# Substitutions in a minibinder against a Streptomyces sulfatase-modifying factor enzyme domain-containing protein

A glutamate on a target helix is the most distinctive residue of this site: the starting binder meets it with nonpolar side chains, a salt bridge and a hydrogen bond to its backbone. The target is a sulfatase-modifying factor enzyme domain-containing protein from Streptomyces, and the sequence shown may be one domain of it.

Target sequence: MGGNSWWQIGPYDADPAVAFRRAQADELAEDDRGFPDRTIEELWKSEDWAEYIFTGGTATVLDQIRTVDATAPEDGPYMRPLTREEVRAWCPHGKPTAAEWEAALRADDDLYPDRGLGRCTPLFEGGEPTRIGYWGVTAD

Starting binder sequence: LSREDRREEFFSILAVQALAYEIGKAGPEERREKIEKRNKKFAKLAEFMSDDELRELREEAEEIERAAR

Folding the sequences together gives this model.
Amino acid sequence: MGGNSWWQIGPYDADPAVAFRRAQADELAEDDRGFPDRTIEELWKSEDWAEYIFTGGTATVLDQIRTVDATAPEDGPYMRPLTREEVRAWCPHGKPTAAEWEAALRADDDLYPDRGLGRCTPLFEGGEPTRIGYWGVTAD
Amino acid sequence: LSREDRREEFFSILAVQALAYEIGKAGPEERREKIEKRNKKFAKLAEFMSDDELRELREEAEEIERAAR
């Protein structure tokens, strides 16, 4: 009835803010929802965009404004990296592969945040972070 | 505050900030409509925010508007 869960994978960067900005840019470059001439920064300066996200969302990384600290409260449309402790709750070794992460999301609705919020975590291959998994629920 | 109220509160704050920017950029015709929308958002936020919090948001919105001109 409300909120659609979503997930996607984006490029890795050690700085979550850089990685997130890149994932948003990639998503916007493929977008045909009618916002072709705006940057991400310009979109979040538009009341029409805020209303679009609030009343439906895109079910992508475009639904969140920016990253916040892993320990920040989840009280806005922000992308929060999980803490190490949170990751270990579903991946005890602490370095989930994409497959382990996808399985965890399918198995446990409690990994999803409340509507409008987003979460992310590095995904590992061969012990090295290679990508970032993003997931969330649309606001409406 | 319920979770639904909290969601409405933070999107209303974002809308106020976005409207401040738009008001700063707007021509005369468009500005009036955006000011009316902003005032409605402030009236809604008064249900959630203290007078001090509202004053701080108004000051921030005024700075955004001036910077956008």

The binder is a helical miniprotein of 69 residues. Its first helix supplies most of the interface, running from target Asp114 and Arg115, across a nonpolar patch that includes target Ile53, Phe54 and Pro77, to the glutamate, Glu47. All structures and changes in binding described here are computed from modelled interfaces, and none is measured. Each candidate is made from and compared with the parent sequence, meaning the best binder up to that point.

## p.Glu22Trp

Binder Glu22, on helix 1, rests against target Ser46 and Glu47 and hydrogen-bonds to the Glu47 backbone. Swapping in p.Glu22Trp is predicted to leave a weaker binder, so the parent sequence stands. The candidate has no reliable bound position. The indole probably fits poorly here, and it cannot accept a hydrogen bond as a carboxylate does.

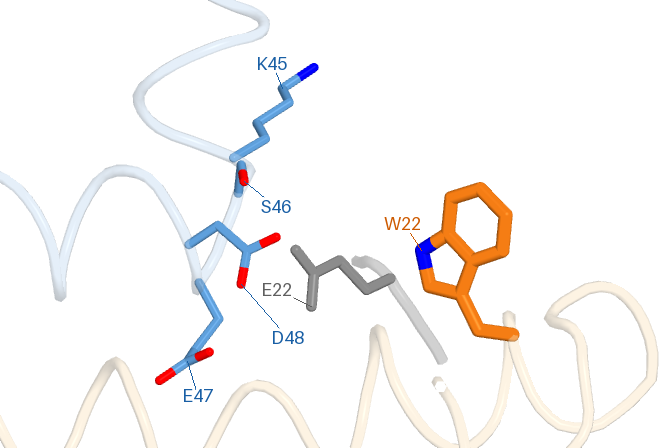
Binder p.Glu22Trp is overlaid on the parent pose near target Ser46 and Glu47, with the old side chain gray, the new one orange and target residues blue. In every panel, a dashed line is a polar contact in that particular model; only those that persist from model to model count as bonds in the text.

## p.Arg7Trp

Binder Arg7, early in helix 1, lies against target Arg115 despite their shared positive charge. Carrying p.Arg7Trp, the binder is expected to attach less firmly, and the substitution is dropped. Its placement becomes uncertain. Any relief of charge repulsion is apparently outweighed by exchanging a long, flexible polar side chain for a rigid ring system.

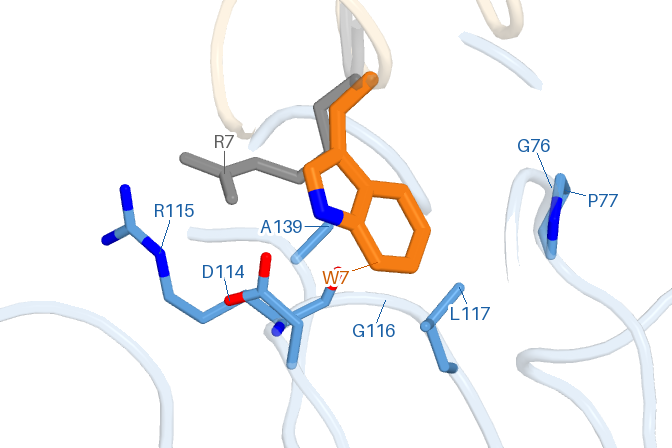
Binder p.Arg7Trp is overlaid on the parent pose near target Asp114, Arg115 and Ala139.

## p.Glu8Asp + p.Phe10Val

On binder helix 1, Glu8 grazes target Phe54, while Phe10 covers target loop residues Asp75, Gly76, Pro77 and Leu117. For p.Glu8Asp + p.Phe10Val, the computed result is a loss of binding relative to the parent sequence, which is retained. No dependable complex emerges. Valine offers less surface to the loops, and both new residues are poorer helix formers, so either substitution could be responsible.

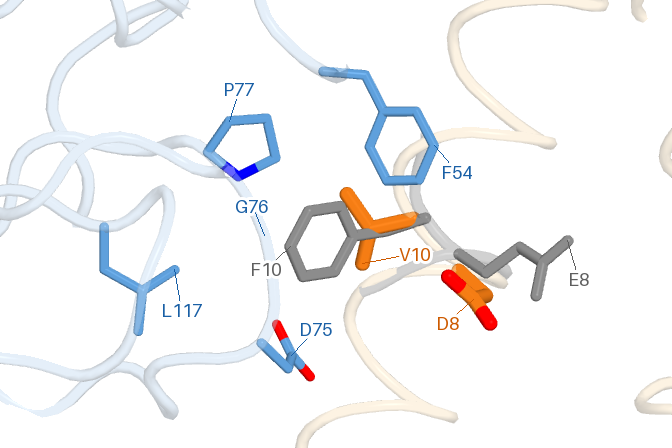
Binder p.Glu8Asp + p.Phe10Val is overlaid on the parent pose near target Phe54, Gly76 and Pro77.

## p.Ala18Gly + p.Tyr21Ile

Further along binder helix 1, Ala18 nestles against target Lys45, Ser46 and Glu47, and Tyr21 leans on the same lysine. With p.Ala18Gly + p.Tyr21Ile, binding is expected to decrease, and neither substitution is kept. The new contacts cannot be assigned reliably. Glycine may loosen the helix, and isoleucine lacks a flat ring to lay along the lysine, but the pair does not separate these effects.

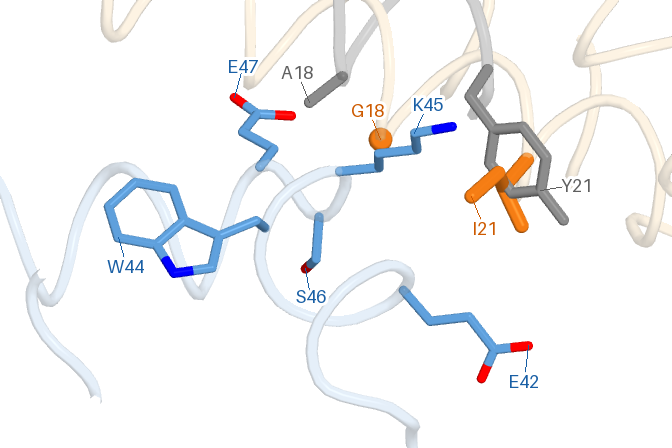
Binder p.Ala18Gly + p.Tyr21Ile is shown with target Lys45, Ser46 and Glu47.

## p.Phe10Leu + p.Leu19Phe

Binder Phe10 sits on the target loop around Pro77, and binder Leu19, on the same helix, touches target Glu47. The pair p.Phe10Leu + p.Leu19Phe is predicted to be unfavorable for binding and is discarded. The model settles on no clear arrangement. Both positions remain hydrophobic, which suggests that shape matters at one or both.

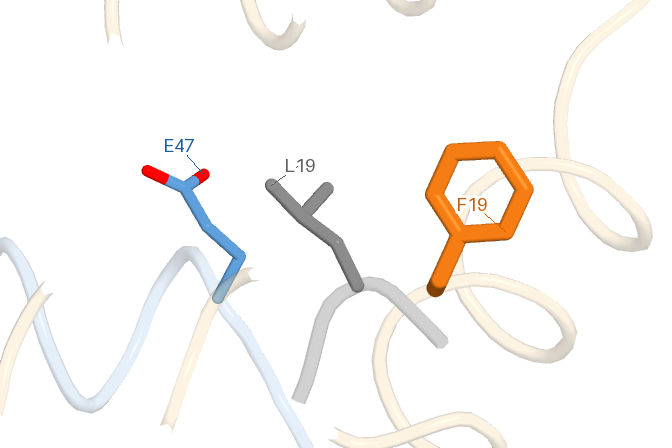
Binder p.Leu19Phe is overlaid on the parent pose beside target Glu47.

## p.Glu22Gln

This substitution puts an amide in place of the binder carboxylate that lies by target Ser46 and bonds to the Glu47 backbone. Where p.Glu22Gln is made, modelled affinity slips, and the parent sequence is unchanged. The bound geometry is uncertain. Because glutamine nearly matches glutamate in size, this loss and the tryptophan result together point to the carboxylate itself as useful.

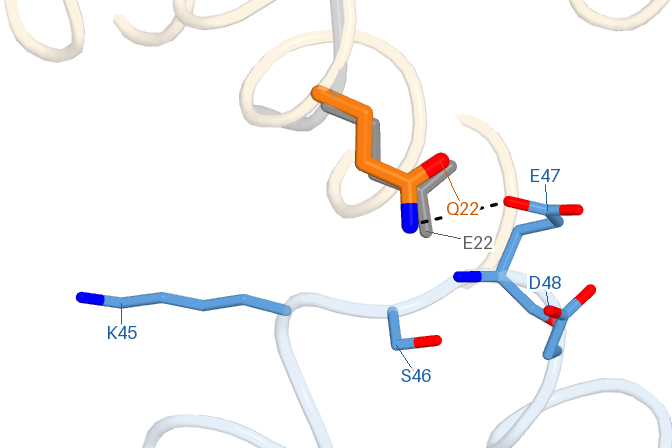
Binder p.Glu22Gln is shown with target Ser46, Glu47 and Asp48.

## p.Ala18Gln + p.Glu22His

Binder Ala18 and Glu22 lie a helical turn apart, together covering target Lys45 through Glu47. Introducing p.Ala18Gln + p.Glu22His is predicted to give a weaker binder, and the pair is not carried forward. No trustworthy placement results. Histidine again removes the carboxylate, and glutamine may crowd a space suited to a methyl group, though their shares of the loss are unknown.

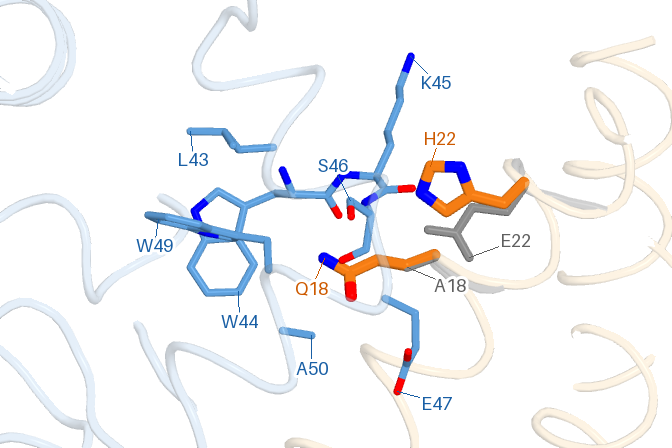
Binder p.Ala18Gln + p.Glu22His is overlaid on the parent pose near target Lys45, Ser46 and Glu47.

## p.Lys41Arg + p.Ala67Glu

Binder Lys41, on helix 2, only brushes target Glu47 and Glu51, and binder Ala67, on helix 3, makes no consistent target contact. Carrying p.Lys41Arg + p.Ala67Glu, the binder is expected to attach more firmly, and this candidate becomes the parent sequence.

Binder Arg41 forms salt bridges with both glutamates, while Glu67 stays out of the interface. Arginine's longer reach and broad guanidinium group plausibly let it span acids a helical turn apart. An indirect contribution from binder Glu67 cannot be excluded.

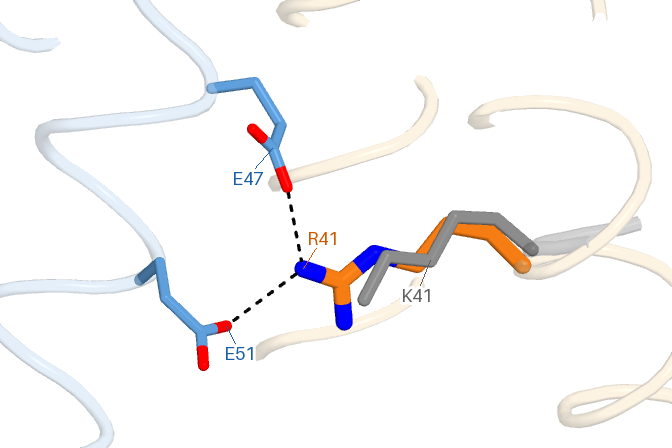
Binder p.Lys41Arg is shown with target Glu47 and Glu51.

## p.Ala15Met

Binder Ala15, midway along helix 1, makes only glancing contact with target Glu47 and Ala50. When binding is computed for p.Ala15Met, the result is a gain, and the substitution joins the parent sequence.

Binder Met15 lies along target Glu47, Ala50, Glu51 and Phe54. Its flexible, unbranched side chain probably fills space that alanine leaves open. Even this acidic helix offers nonpolar surface, including the methylene groups of its glutamates.

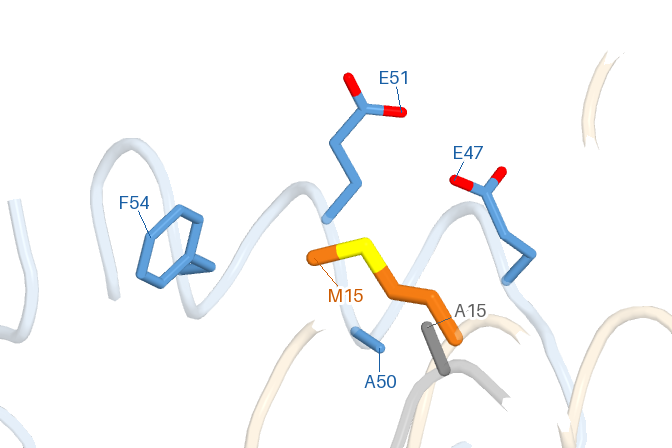
Binder p.Ala15Met is shown with target Glu47, Ala50, Glu51 and Phe54.

## p.Tyr21His

Binder Tyr21, late in helix 1, rests on target Lys45. Once p.Tyr21His is introduced, binding is expected to decrease sharply, so tyrosine stays. The complex is no longer well defined. The smaller imidazole may cover the lysine's aliphatic chain less well, a reading consistent with the earlier pair containing isoleucine.

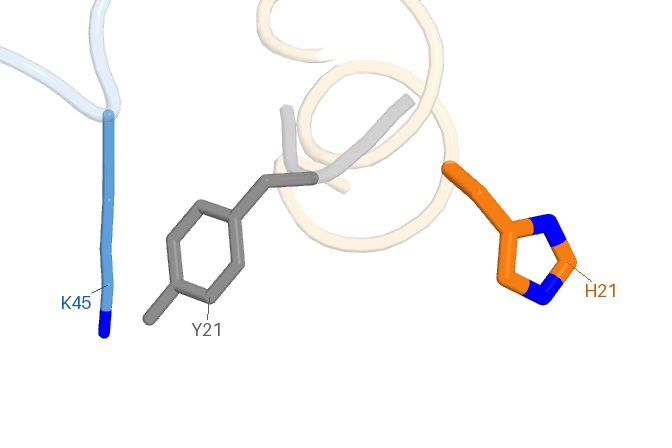
Binder p.Tyr21His is overlaid on the parent pose beside target Lys45.

## p.Leu19Lys

Here a positive charge replaces binder Leu19, which lies against target Glu47. In the model, p.Leu19Lys is strongly unfavorable for binding, and it is rejected. The candidate cannot be placed with confidence. Although lysine could in principle pair with the glutamate, leucine's branched nonpolar surface appears to be worth more at this position.

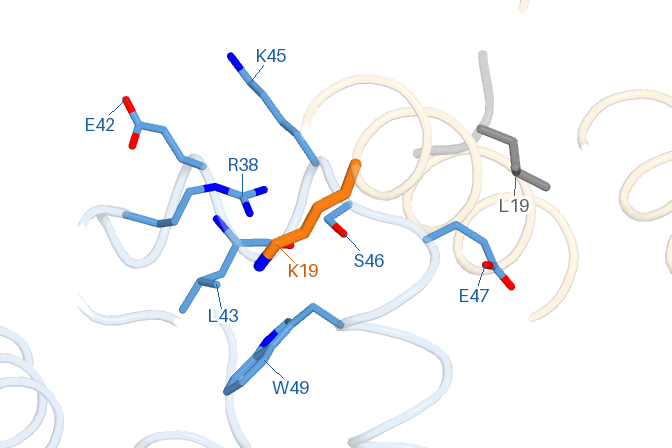
Binder p.Leu19Lys is overlaid on the parent pose near target Lys45, Ser46 and Glu47.

## p.Phe11Tyr

Binder Phe11, on helix 1, occupies the nonpolar patch formed by target Trp44, Ile53, Phe54, Pro77 and Ala139. Where p.Phe11Tyr is made, predicted affinity climbs, and the parent sequence takes up the tyrosine.

Binder Tyr11 keeps these neighbors except Trp44, so the aromatic ring probably continues to suit the patch. No hydrogen bond to the target is evident for the added hydroxyl, and the contacts do not explain the gain.

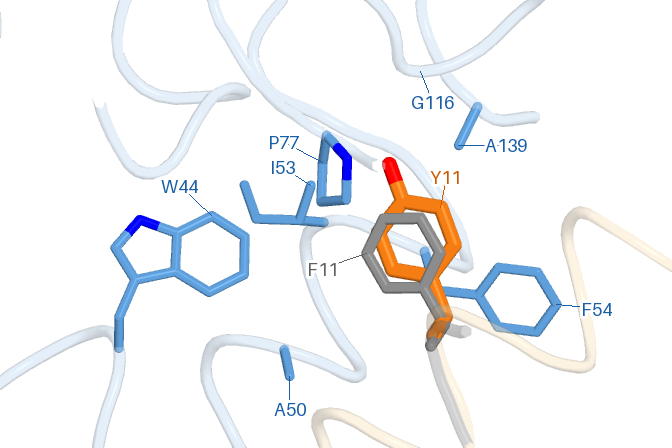
Binder p.Phe11Tyr is shown with target Trp44, Ile53, Phe54, Pro77 and Ala139.

## p.Arg7Lys + p.Tyr11Phe

In the current parent sequence, binder Arg7 touches target Arg115 and Ala139 and hydrogen-bonds to the Ala139 backbone, while binder Tyr11 sits in the nonpolar patch. Swapping in p.Arg7Lys + p.Tyr11Phe is predicted to leave a much weaker binder, and both are dropped. No reliable interface remains. The reversion undoes the preceding gain, and lysine, though still positive, may not reproduce arginine's reach and hydrogen bonding.

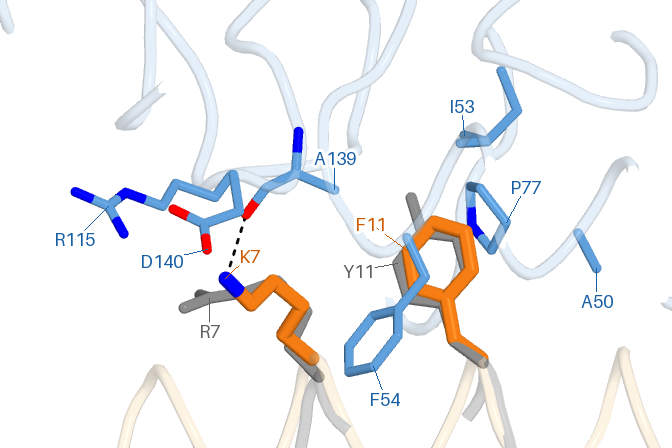
Binder p.Arg7Lys + p.Tyr11Phe is shown with target Phe54, Pro77, Arg115 and Ala139.

## p.Arg6Leu

Binder Arg6, early in helix 1, has no persistent contact with the target. Carrying p.Arg6Leu, the binder is expected to attach far less firmly, so arginine is retained. The binding mode becomes uncertain. Direct contacts do not account for this loss, although an effect on the binder's own helix or charge balance is possible.

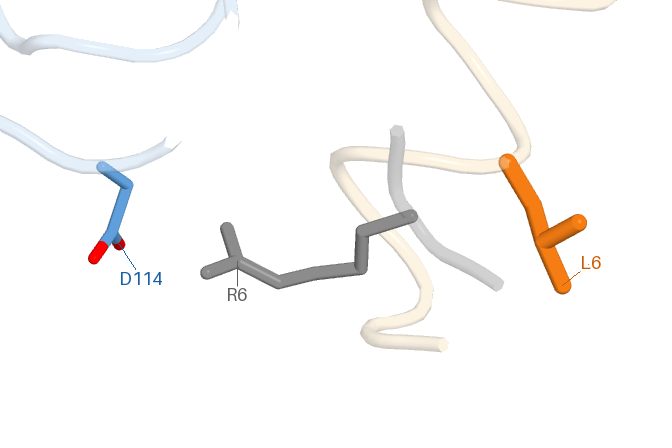
Binder p.Arg6Leu is overlaid on the parent pose with target Asp114.

## p.Leu19Glu

This candidate places a negative charge where binder Leu19 meets target Glu47. For p.Leu19Glu, the computed result is a large loss of binding, and the parent sequence keeps leucine. The model finds no convincing placement. Repulsion between the acids may contribute, but lysine also fares badly, so lost nonpolar packing is the likelier common cause.

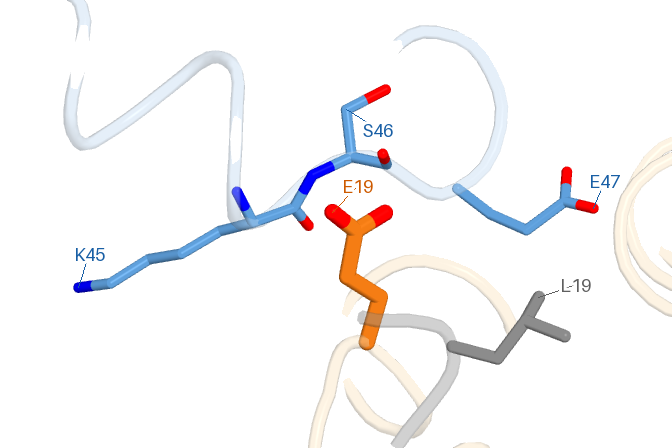
Binder p.Leu19Glu is overlaid on the parent pose near target Lys45, Ser46 and Glu47.

## p.Arg6Pro + p.Phe10Pro

Binder Arg6 lacks a steady target partner, whereas binder Phe10 now covers target Asp75, Gly76 and Pro77. With p.Arg6Pro + p.Phe10Pro, binding is expected to decrease greatly, and the pair is discarded. The bound structure is unresolved. Proline lacks the backbone amide hydrogen used in helical bonding, so prolines a turn apart probably distort helix 1, besides removing the original side chains.

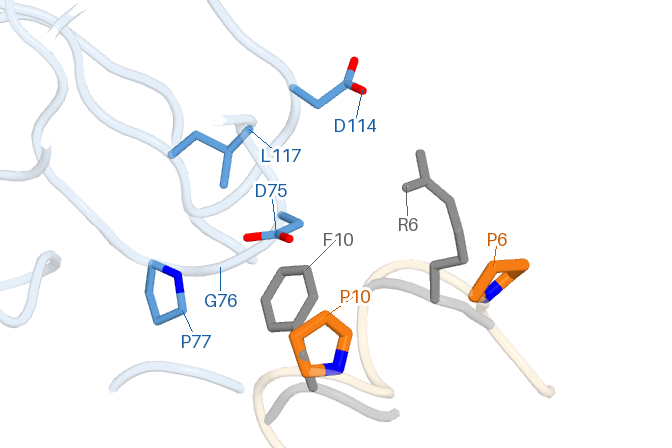
Binder p.Arg6Pro + p.Phe10Pro is overlaid on the parent pose near target Gly76, Pro77 and Asp114.

## p.Ala18Phe + p.Arg41His

Binder Ala18 fits against target Lys45 through Glu47, and binder Arg41 bridges target Glu47 and Glu51. The combination p.Ala18Phe + p.Arg41His is predicted to be highly unfavorable for binding and is not adopted. Its contacts cannot be read with confidence. A phenyl ring may be too bulky for this close approach, and the shorter, mostly neutral histidine is unlikely to sustain the salt bridges. Either could suffice.

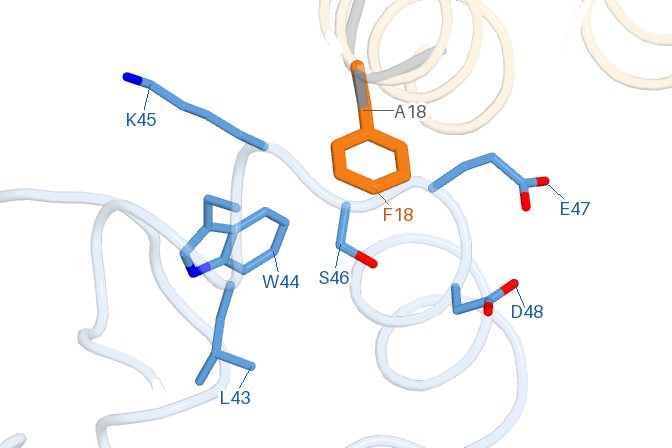
Binder p.Ala18Phe is overlaid on the parent pose near target Lys45, Ser46 and Glu47.

## p.Met15His

Binder Met15 extends over target Glu47, Ala50, Glu51 and Phe54. Where p.Met15His is made, modelled affinity falls steeply, and methionine remains. No well-supported complex results. A rigid, polar ring probably cannot follow this helical surface as methionine does, so simply being larger than alanine seems insufficient.

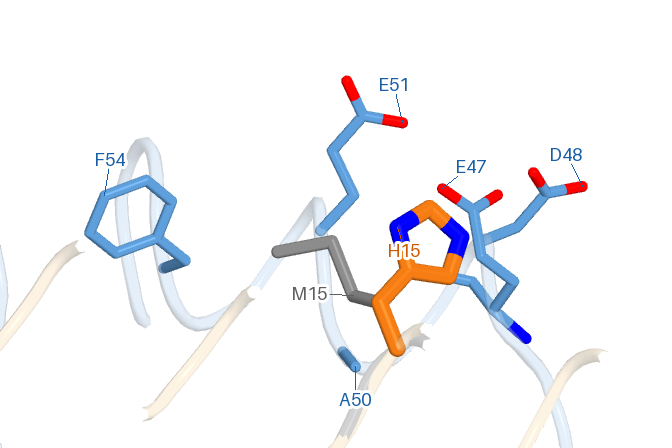
Binder p.Met15His is overlaid on the parent pose near target Glu47, Ala50, Glu51 and Phe54.

## p.Ser12Gly + p.Lys37Arg

Binder Ser12, on helix 1, makes no lasting target contact. Binder Lys37, on helix 2, lies against target Glu47 and forms salt bridges with it and Asp48. Swapping in p.Ser12Gly + p.Lys37Arg is predicted to leave a stronger binder, and both substitutions are kept.

Binder Arg37 retains the salt bridges, and Gly12 also lacks a target partner. Elsewhere, binder Phe10 exchanges target Asp75 for Tyr78, and binder Met15 loses touch with target Phe54. Better salt-bridge geometry or a small shift of helix 1 could underlie the gain, which cannot be assigned to either substitution alone.

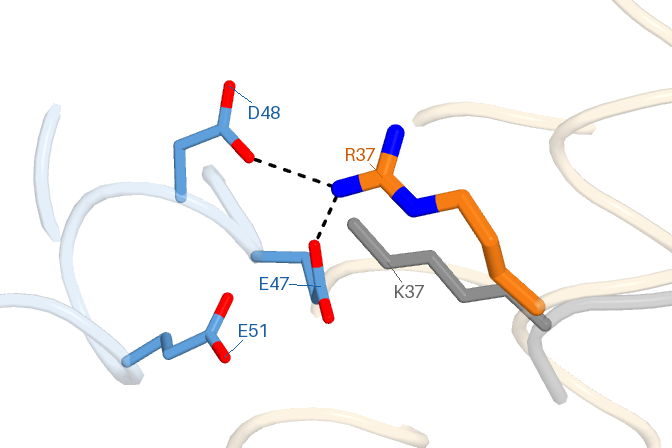
Binder p.Lys37Arg is shown with target Glu47, Asp48 and Glu51.

## The resulting design

The best design overall carries p.Phe11Tyr + p.Ser12Gly + p.Ala15Met + p.Lys37Arg + p.Lys41Arg + p.Ala67Glu. Its predicted binding is far better than that of the starting design, and its interface is modelled with confidence.

Final binder sequence: LSREDRREEFYGILMVQALAYEIGKAGPEERREKIERRNKRFAKLAEFMSDDELRELREEAEEIEREAR

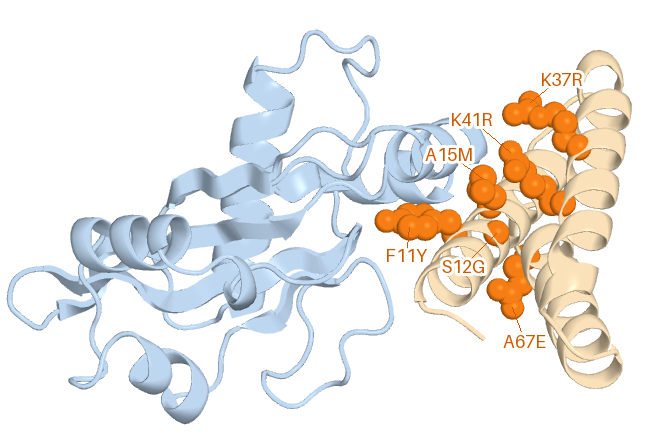
The whole final complex is shown with the target pale blue, the binder pale orange and the side chains that differ from the start as orange spheres.

## What this target wants from a binder

Opposite target Glu47, Asp48 and Glu51, the predictions favor arginines at binder positions 37 and 41, although each arrives alongside another substitution. Helix 1 meets the same region with different chemistry: a flexible nonpolar methionine at position 15, leucine at 19 and a carboxylate at 22 for the target backbone. Tyrosine is preferred at 21, against target Lys45. Alanine appears to suit position 18, on evidence from paired substitutions only.

Over the nonpolar patch and neighboring loops, the predictions favor tyrosine at binder position 11 and, again judging from pairs, phenylalanine at 10. Arginine is preferred at 7 despite the nearby target Arg115, and at 6 despite having no steady contact. Binder Arg3 pairs with target Asp114, binder Glu8 touches target Phe54, and binder Leu14 meets target Ile65 and Pro77, but none is tested alone.

The predictions disfavor either charge at binder position 19, histidine at 15 or 21, and loss of the carboxylate at 22. Bulk at position 18 and prolines within helix 1 are probably also best avoided.